# Fitting a nanobody to an ANTAR domain-containing protein

This site on an ANTAR domain-containing protein posed a mixed chemical problem: a binder had to cover aliphatic side chains on helices while satisfying the hydroxyls, charges and exposed backbone around them. All structures and binding effects here were computed, and however plausible, none was measured.

Target sequence: MFDNIAGLRPEEAARWATLVEESRPILEHDGMEAVQAFLAEHGTSTVQAIAITRALLGQAETPLQVAIEIVTTSTVRQ

Starting nanobody: ELQLVESGGGLVQAGGSLTVSCAASGRISSRYLMGWSRQAPGKERELVAVIESSGGKLYADTVKGRFTISRDNAKNTLYLQMNSLKPEDTAMYYCAALPVTSNYRTYWGQGTQVTVSG

Modelled complex:
């Protein structure tokens, strides 16, 4: 899931995978802006939020630049 | 206005290595993710790697394990080390400064050609 992140330790990968799983119901019920707020609240950096957002949407189906735009246009990272 | 100039492209055999560089005209603010995109003939531009000011890096699946992005803030220079090159890596490689907020514009370089034969 996060094997495209250089230097990611297994415990960090598990943490981020948990954030993806927790974000799924938030996306479904509250929308993407709520997901970005959730990720910011959990201390994710911009790159971390991009990686998690891309995984949430489907890594193979989501161009990297789409995930970047989602994260960088969210109000919580302004 | 930030200006980005790429260099280091060229012809390399499959399996070989190449590093491309991007010189920025000024200090690269933490308001930007720095990155590399590529565009092969007849294909859409694809973002292949980004690096944030804290050193966090993210790669496209097509280049993971083979490419390494890095930056030298003292020299205002971004690097892409490309190893285990394949013919499908043939493309024009562009340096980018991608804003972390919507208040800023994206900057692109003019590109450097990488051609992988074999």
């Amino acid at each position: 899931m996060f094997d495209n992140i250089a230097g990611l330790r297994p415990e960090e990968a598990a943490r981020w995978a948990t954030l993806v799983e927790e974000s799924r119901p938030i996306l479904e019920h509250d929308g993407m802006e709520a997901v970005q707020a959730f990720l910011a609240e959990h201390g994710t950096s911009t790159v971390q939020a991009i990686a998690i957002t891309r995984a949430l949407l489907g890594q193979a189906e989501t161009p990297l630049q789409v995930a970047i735009e989602i994260v960088t246009t969210s109000t919580v990272r302004q | 206005e930030l200006q980005l100039v790429e260099s280091g492209g060229g012809l390399v055999q499959a399996g070989g290595s190449l590093t491309v560089s991007c010189a920025a005209s000024g200090r690269i603010s933490s308001r930007y993710l720095m990155g590399w995109s590529r565009q092969a003939p007849g294909k859409e531009r694809e973002l292949v790697a980004v690096i944030e000011s804290s050193g966090g890096k993210l790669y496209a699946d097509t280049v993971k394990g083979r490419f390494t992005i890095s930056r030298d803030n003292a020299k205002n220079t971004l690097y892409l080390q490309m190893n285990s090159l394949k013919p499908e890596d043939t493309a024009m490689y562009y340096c980018a400064a991608l804003p972390v907020t919507s208040n800023y514009r994206t900057y692109w370089g003019q590109g450097t050609q990488v051609t992988v034969s074999g």

Numbering ran sequentially along each chain, without an antibody scheme. In the starting model, binder Leu58 in CDR2 lay against target Ile5, Ile50, Ala51 and Leu64, and binder Glu52 hydrogen-bonded to target Ser45 and the Val47 backbone. CDR3 reached target Thr46 and Gln78, while framework Asp61 and Lys64 formed salt bridges with target Arg54 and Asp3, respectively.

## Variant 1

Against the target, the form with Lys57 to Thr and Val100 to Ile was predicted to perform better than the starting design, and it became the running best. Binder position 57 only grazed target Ile5, Ala6 and Val47 either way, and position 100 stayed against target Thr46. Isoleucine's extra carbon may have improved that fit, but the unchanged contacts left the gain unexplained.

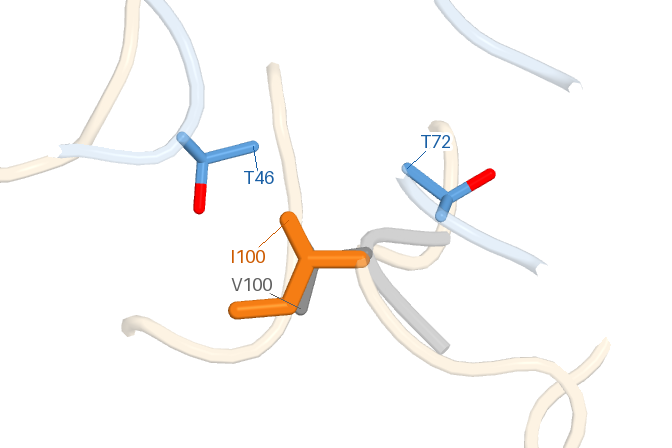
Binder Val100 to Ile beside target Thr46 and Thr72, with the old side chain gray, the new one orange and target residues blue. Dashes in these pictures mark polar contacts in a single prediction; the text follows the consensus of the predictions, so the two can differ.

## Variant 2

Next came Leu58 to Val with Ser102 to Leu, which hurt predicted binding and were not kept. The shorter Val58 held target Leu64 and met Val47 but lost Ile50 and Ala51. In CDR3, Leu102 leaned on target Thr73 and Gln78, hydrogen-bonding to the latter through its own backbone. Either reduced hydrophobic reach or the missing serine hydroxyl could have been responsible.

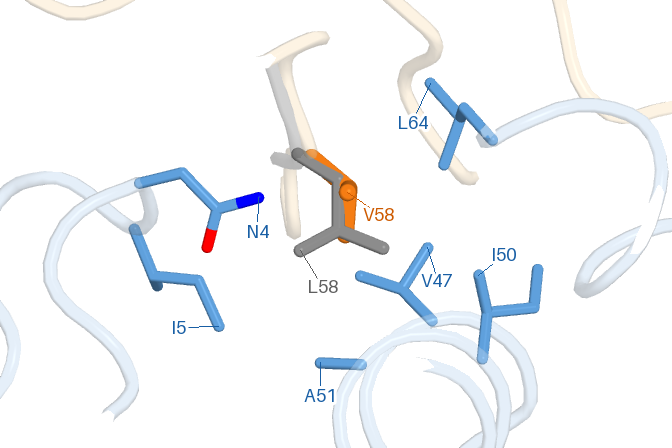
Binder Leu58 to Val among target Val47, Ile50, Ala51 and Leu64.

## Variant 3

Arg31 to Asp and Thr101 to Arg on the binder left computed binding flat against the running best, which stood. Position 31 in CDR1 made no lasting contact with either charge. Arg101, like the threonine, only brushed target Arg77 and Gln78, while binder Val50 gained contact with target Ile68. Both new charges probably lay too far out to matter.

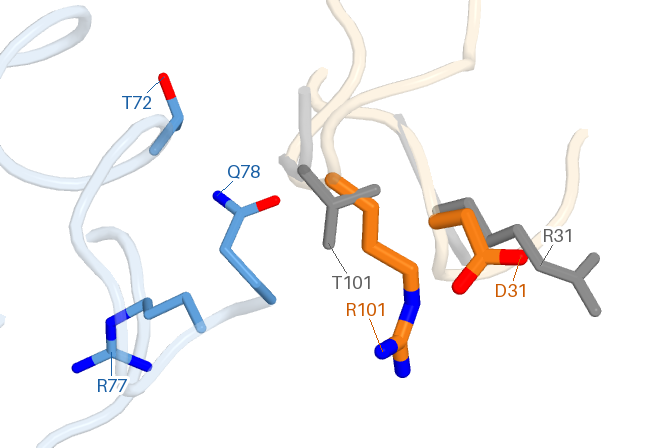
Binder Thr101 to Arg and Arg31 to Asp, with target Thr72, Arg77 and Gln78.

## Variant 4

With Leu33 to Asp and Glu52 to Met, the binder was expected to bind far worse, and both were dropped. Glu52 had hydrogen-bonded to target Ser45 and the Thr46 and Val47 backbone; methionine offered only nonpolar contact with target Trp16 and Val47. Binder position 33 left target Thr46 for Val47 and a hydrogen bond to Ser45. The binder shifted, and its Leu58 lost target Ile50 and Ala51, suggesting that the relocated carboxylate was a poor substitute.

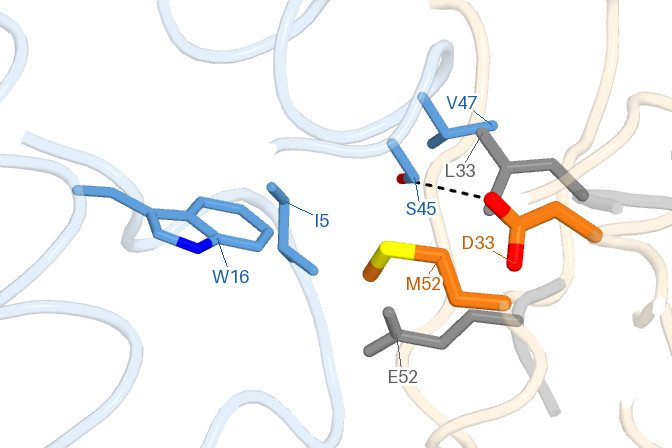
Binder Glu52 to Met and Leu33 to Asp near target Trp16, Ser45 and Val47, with the old binder laid onto the new pose.

## Variant 5

This variant carried Leu58 to Ile and Ser102 to Gly; modelled affinity roughly matched the running best, which was retained. Ile58 kept target Ala51 and Leu64 and traded Ile50 for Ile5 and Val47. Gly102 replaced serine's hydrogen bond to target Gln78 with a backbone pairing to Thr72, and binder Tyr59 paired similarly with target Asn4. The exchanges apparently balanced.

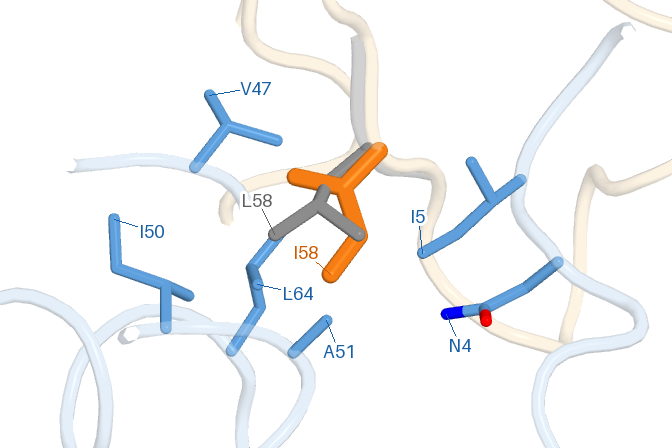
Binder Leu58 to Ile among target Ile5, Val47, Ile50, Ala51 and Leu64.

## Variant 6

The form with Val50 to Glu and Glu52 to Trp performed far worse than the running best in the prediction and was discarded. No reliable complex emerged, so its contacts were unknown. Tryptophan removed the carboxylate that had engaged target Ser45 through Val47, while Glu50 put a charge where valine had skimmed target Ile68. Either could have been costly.

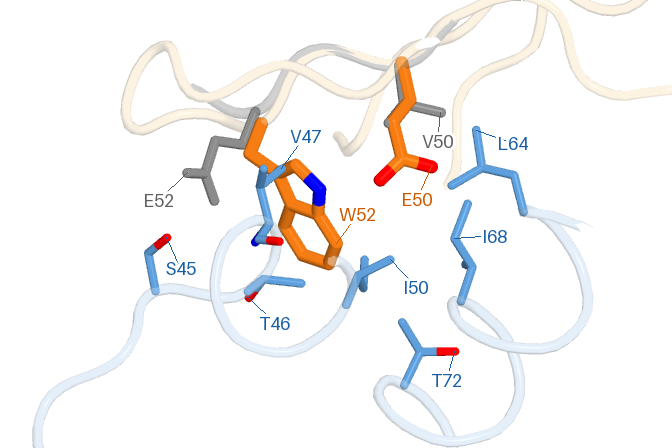
Binder Glu52 to Trp and Val50 to Glu, laid onto the earlier pose near target Ser45, Thr46, Val47 and Ile68.

## Variant 7

Leu33 to Tyr and Thr57 to Met came next; they badly hurt predicted binding and were not kept. The binder could not be placed with confidence. Its Leu33 had rested on target Thr46, while its Thr57 had been marginal. An aromatic ring may have crowded the Thr46 surface, though the mutations were not tested separately.

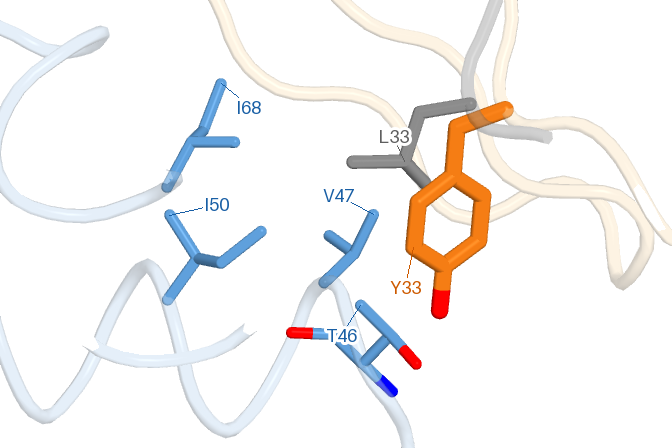
Binder Leu33 to Tyr, laid onto the earlier pose near target Thr46, Val47, Ile50 and Ile68.

## Variant 8

Ser54 to Gly and Ser102 to Gly on the binder left predicted binding about level, so the running best stayed. Binder position 54 had no steady partner before or after. Gly102 still hydrogen-bonded to target Gln78, now through its backbone, which again suggested that the serine hydroxyl was dispensable.

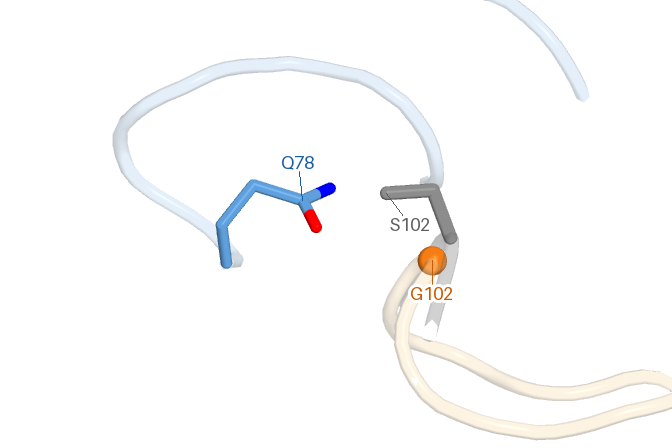
Binder Ser102 to Gly beside target Gln78.

## Variant 9

Once Tyr59 to Arg and Leu98 to Phe were made, the binder was expected to bind worse, and neither was carried forward. Where tyrosine had made only glancing contacts, the Arg59 backbone hydrogen-bonded to target Asn4. Binder Leu58 and Asp61 also gained Asn4 but lost target Ala51 and Gln59, respectively. Phe98 gave up leucine's faint contact with target Ile68. These losses may have outweighed the new bonds.

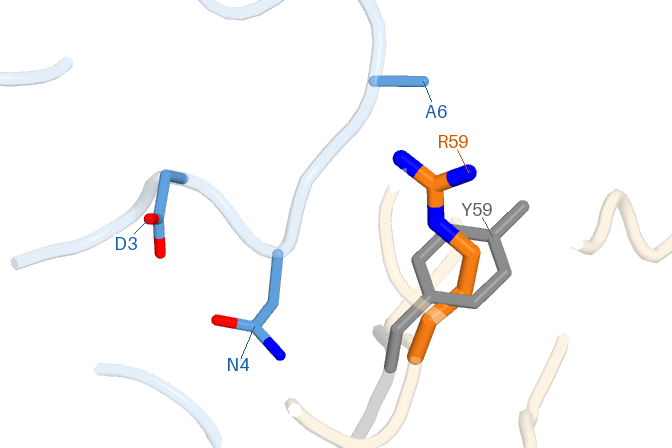
Binder Tyr59 to Arg beside target Asp3, Asn4 and Ala6.

## Variant 10

This variant carried Leu58 to Tyr and Ile100 to Asn; computed affinity fell sharply, and the running best was unchanged. No dependable binding geometry was found. Tyrosine was plausibly too bulky for leucine's place against target Ile50, Ala51 and Leu64, and asparagine substituted a polar amide for the hydrocarbon covering target Thr46.

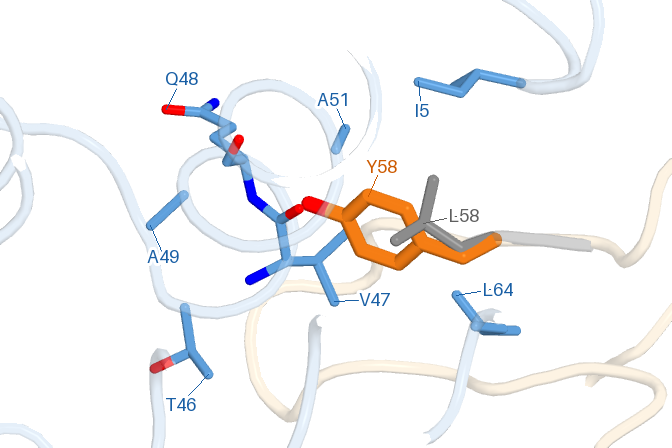
Binder Leu58 to Tyr, laid onto the earlier pose near target Ile5, Val47, Ala51 and Leu64.

## Variant 11

Against the target, the form with Leu98 to Ile and Thr101 to Gly was predicted to outperform the running best, and replaced it. Ile98 settled onto target Ile68, which leucine had hardly reached, and binder Leu33 and Val50 joined it. Gly101 turned a loose approach to target Thr72 into a backbone-to-backbone hydrogen bond. Binder Asp61 and Ser102 lost their respective bonds to target Gln59 and Gln78. Glycine's flexibility, isoleucine's branching or both may have seated CDR3 closer.

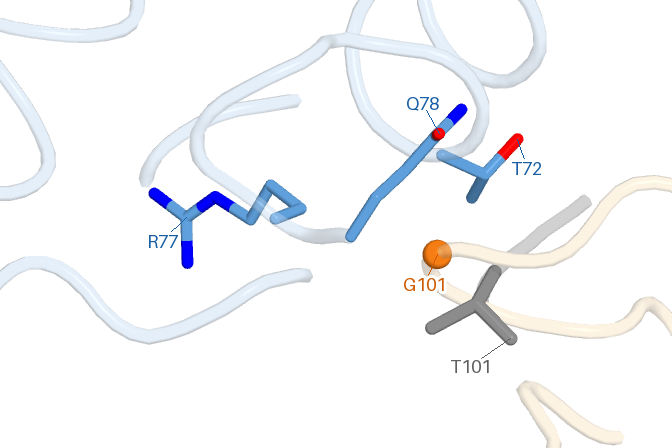
Binder Thr101 to Gly beside target Thr72, Arg77 and Gln78.

## Variant 12

The next pair, Arg31 to Leu and Tyr59 to Val, helped modelled binding and entered the running best. Position 31 still had no stable contact. Tyr59 had grazed target Leu64, whereas Val59 hydrogen-bonded through its backbone to target Asn4. Binder Leu58 also reached Asn4, and binder Ser102 paired with the target Thr72 backbone, though binder Leu33 left target Ile68. Arg59 had made the same Asn4 bonds in a poorer variant, so those alone did not explain the gain.

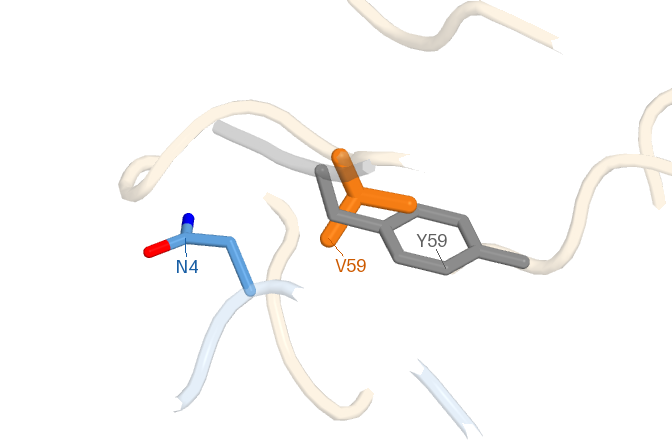
Binder Tyr59 to Val beside target Asn4.

## Variant 13

Ile100 to Trp and Ser102 to Gln on the binder sent predicted binding far below the running best, and were dropped. Trp100 lost target Thr46 and only skimmed Arg77. Binder positions 101 and 102 both lost their backbone pairing with target Thr72, and the Gln102 backbone turned to target Gln78. Binder Tyr32 met target Thr46 and Thr72, and binder Leu47 met target Gln65, without compensating. The added bulk probably displaced CDR3.

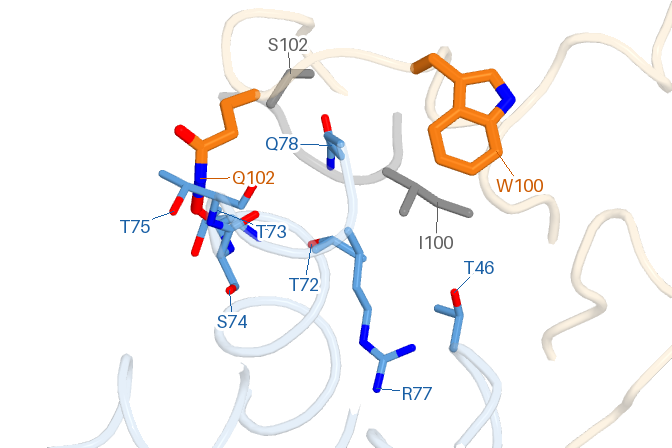
Binder Ser102 to Gln and Ile100 to Trp, with target Thr46, Thr72, Arg77 and Gln78.

## Variant 14

With Ile98 to Val and Asn103 to Ile, the binder was expected to bind worse, so the running best stood. Binder Ile98 by then rested on target Thr72, as did the smaller valine. Ile103 lost asparagine's slight contact with target Thr73. Thinner coverage of this helix was a possible cause, but the contacts changed too little to say.

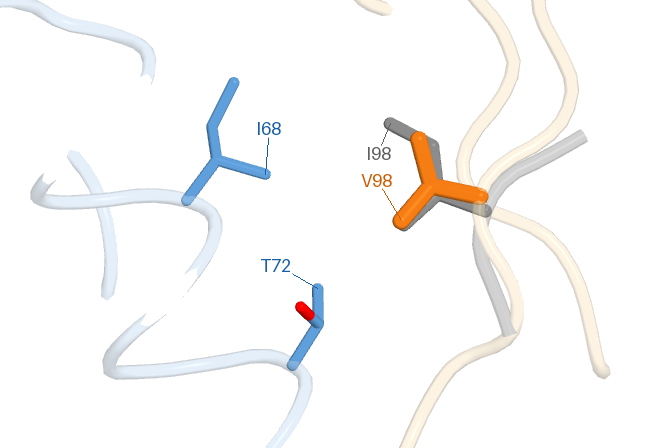
Binder Ile98 to Val beside target Ile68 and Thr72.

## Variant 15

This variant combined Glu52 to Tyr and Leu58 to His; predicted affinity decreased greatly, and it was set aside. Its position on the target was unresolved. Tyrosine probably could not reproduce the carboxylate's bonds to target Ser45 through Val47. Polar histidine also seemed ill suited to leucine's largely hydrophobic surroundings of target Ile5, Val47, Ile50 and Leu64.

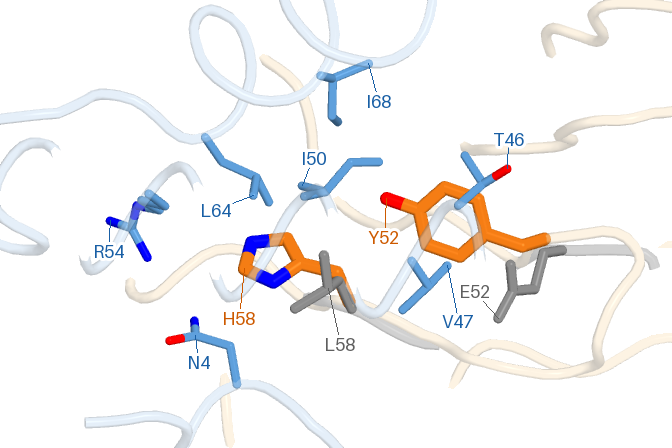
Binder Leu58 to His and Glu52 to Tyr, laid onto the earlier pose near target Thr46, Val47, Ile50 and Leu64.

## Variant 16

For Thr57 to Arg with Leu58 to Phe, modelled engagement with the target faded steeply, and neither mutation was kept. Arg57 remained as peripheral as threonine. Phe58 held target Asn4, Ile5 and Leu64 and gained Ala51, but lost Val47 and Ile50. The binder moved, breaking its Ser102 backbone bond to target Thr72. The rigid ring may have forced that shift.

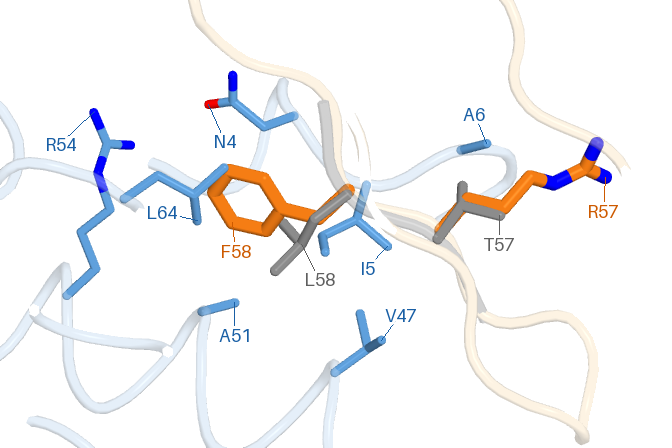
Binder Leu58 to Phe and Thr57 to Arg among target Asn4, Ile5, Val47, Ala51 and Leu64.

## Variant 17

The form with Glu52 to Phe and Gly101 to Tyr was predicted to perform far worse than the running best and was discarded. It yielded no trustworthy complex. Phenylalanine had no acceptor to replace glutamate's at target Ser45 through Val47, and tyrosine may have obstructed the close backbone approach glycine had made to target Thr72 and Gln78.

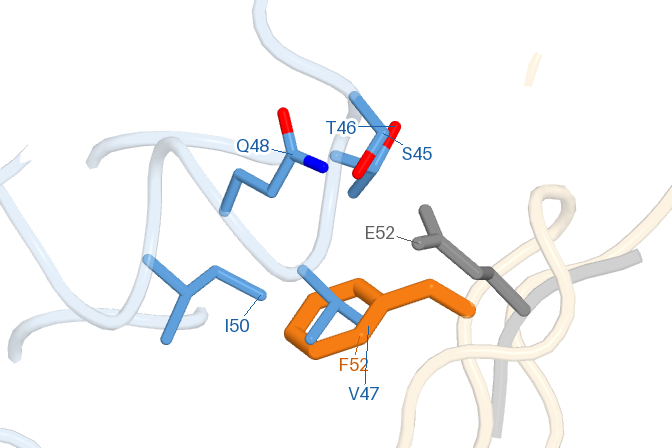
Binder Glu52 to Phe, laid onto the earlier pose near target Ser45, Thr46 and Val47.

## Variant 18

Glu52 to Tyr was then paired with Ser102 to Asn; this severely hurt computed binding and was not adopted. The binding mode was again uncertain. Binder Ser102 had held target Thr72 through backbone atoms, which asparagine retained, so losing the glutamate's bonds to target Ser45 through Val47 seemed the likelier cause.

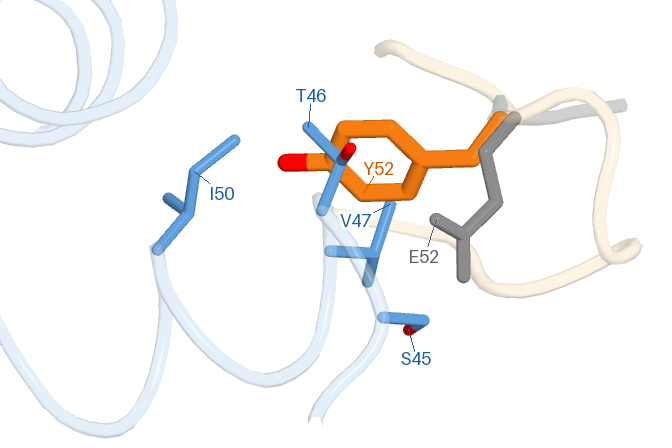
Binder Glu52 to Tyr, laid onto the earlier pose near target Ser45, Thr46, Val47 and Ile50.

## The best design and what the target favored

Variant 12 was the overall best, carrying Arg31 to Leu, Lys57 to Thr, Tyr59 to Val, Leu98 to Ile, Val100 to Ile and Thr101 to Gly. It was predicted to bind far better than the start, with moderate confidence in the modelled interface.

Final sequence: ELQLVESGGGLVQAGGSLTVSCAASGRISSLYLMGWSRQAPGKERELVAVIESSGGTLVADTVKGRFTISRDNAKNTLYLQMNSLKPEDTAMYYCAAIPIGSNYRTYWGQGTQVTVSG

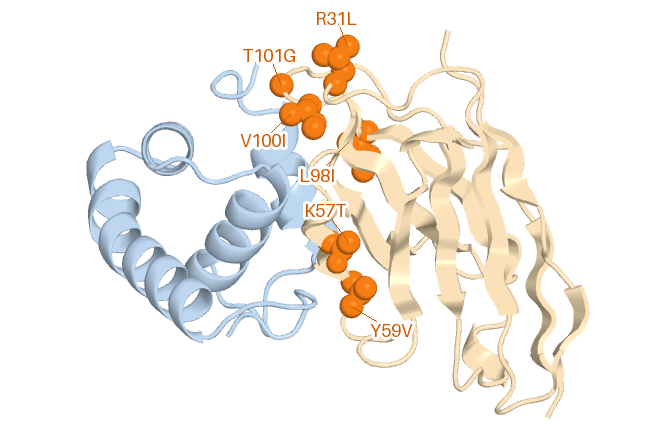
The whole final complex, with the target pale blue, the binder pale orange and side chains that differ from the start as orange spheres.

Because mutations came in pairs, preferences at single positions remained inferences. In CDR2, the predictions favored glutamate at 52, bonded to target Ser45 and the Thr46 and Val47 backbone, and leucine or isoleucine at 58, on the hydrophobic patch around target Leu64. Valine suited binder position 59, whose backbone paired with target Asn4.

In CDR3, they favored isoleucines at 98 and 100, against target Thr72 and Thr46, followed by glycine and a small residue whose backbones could reach Thr72. Binder Leu47 and Val50 covered target Ile68, and binder Asp61 and Lys64, never mutated, kept their salt bridges to target Arg54 and Asp3.

The predictions disfavored every variant that replaced binder Glu52 or introduced an aromatic ring at binder position 33, 58, 98, 100 or 101. Overall, they favored a well-placed carboxylate, medium-sized aliphatic side chains and a compact CDR3 tip.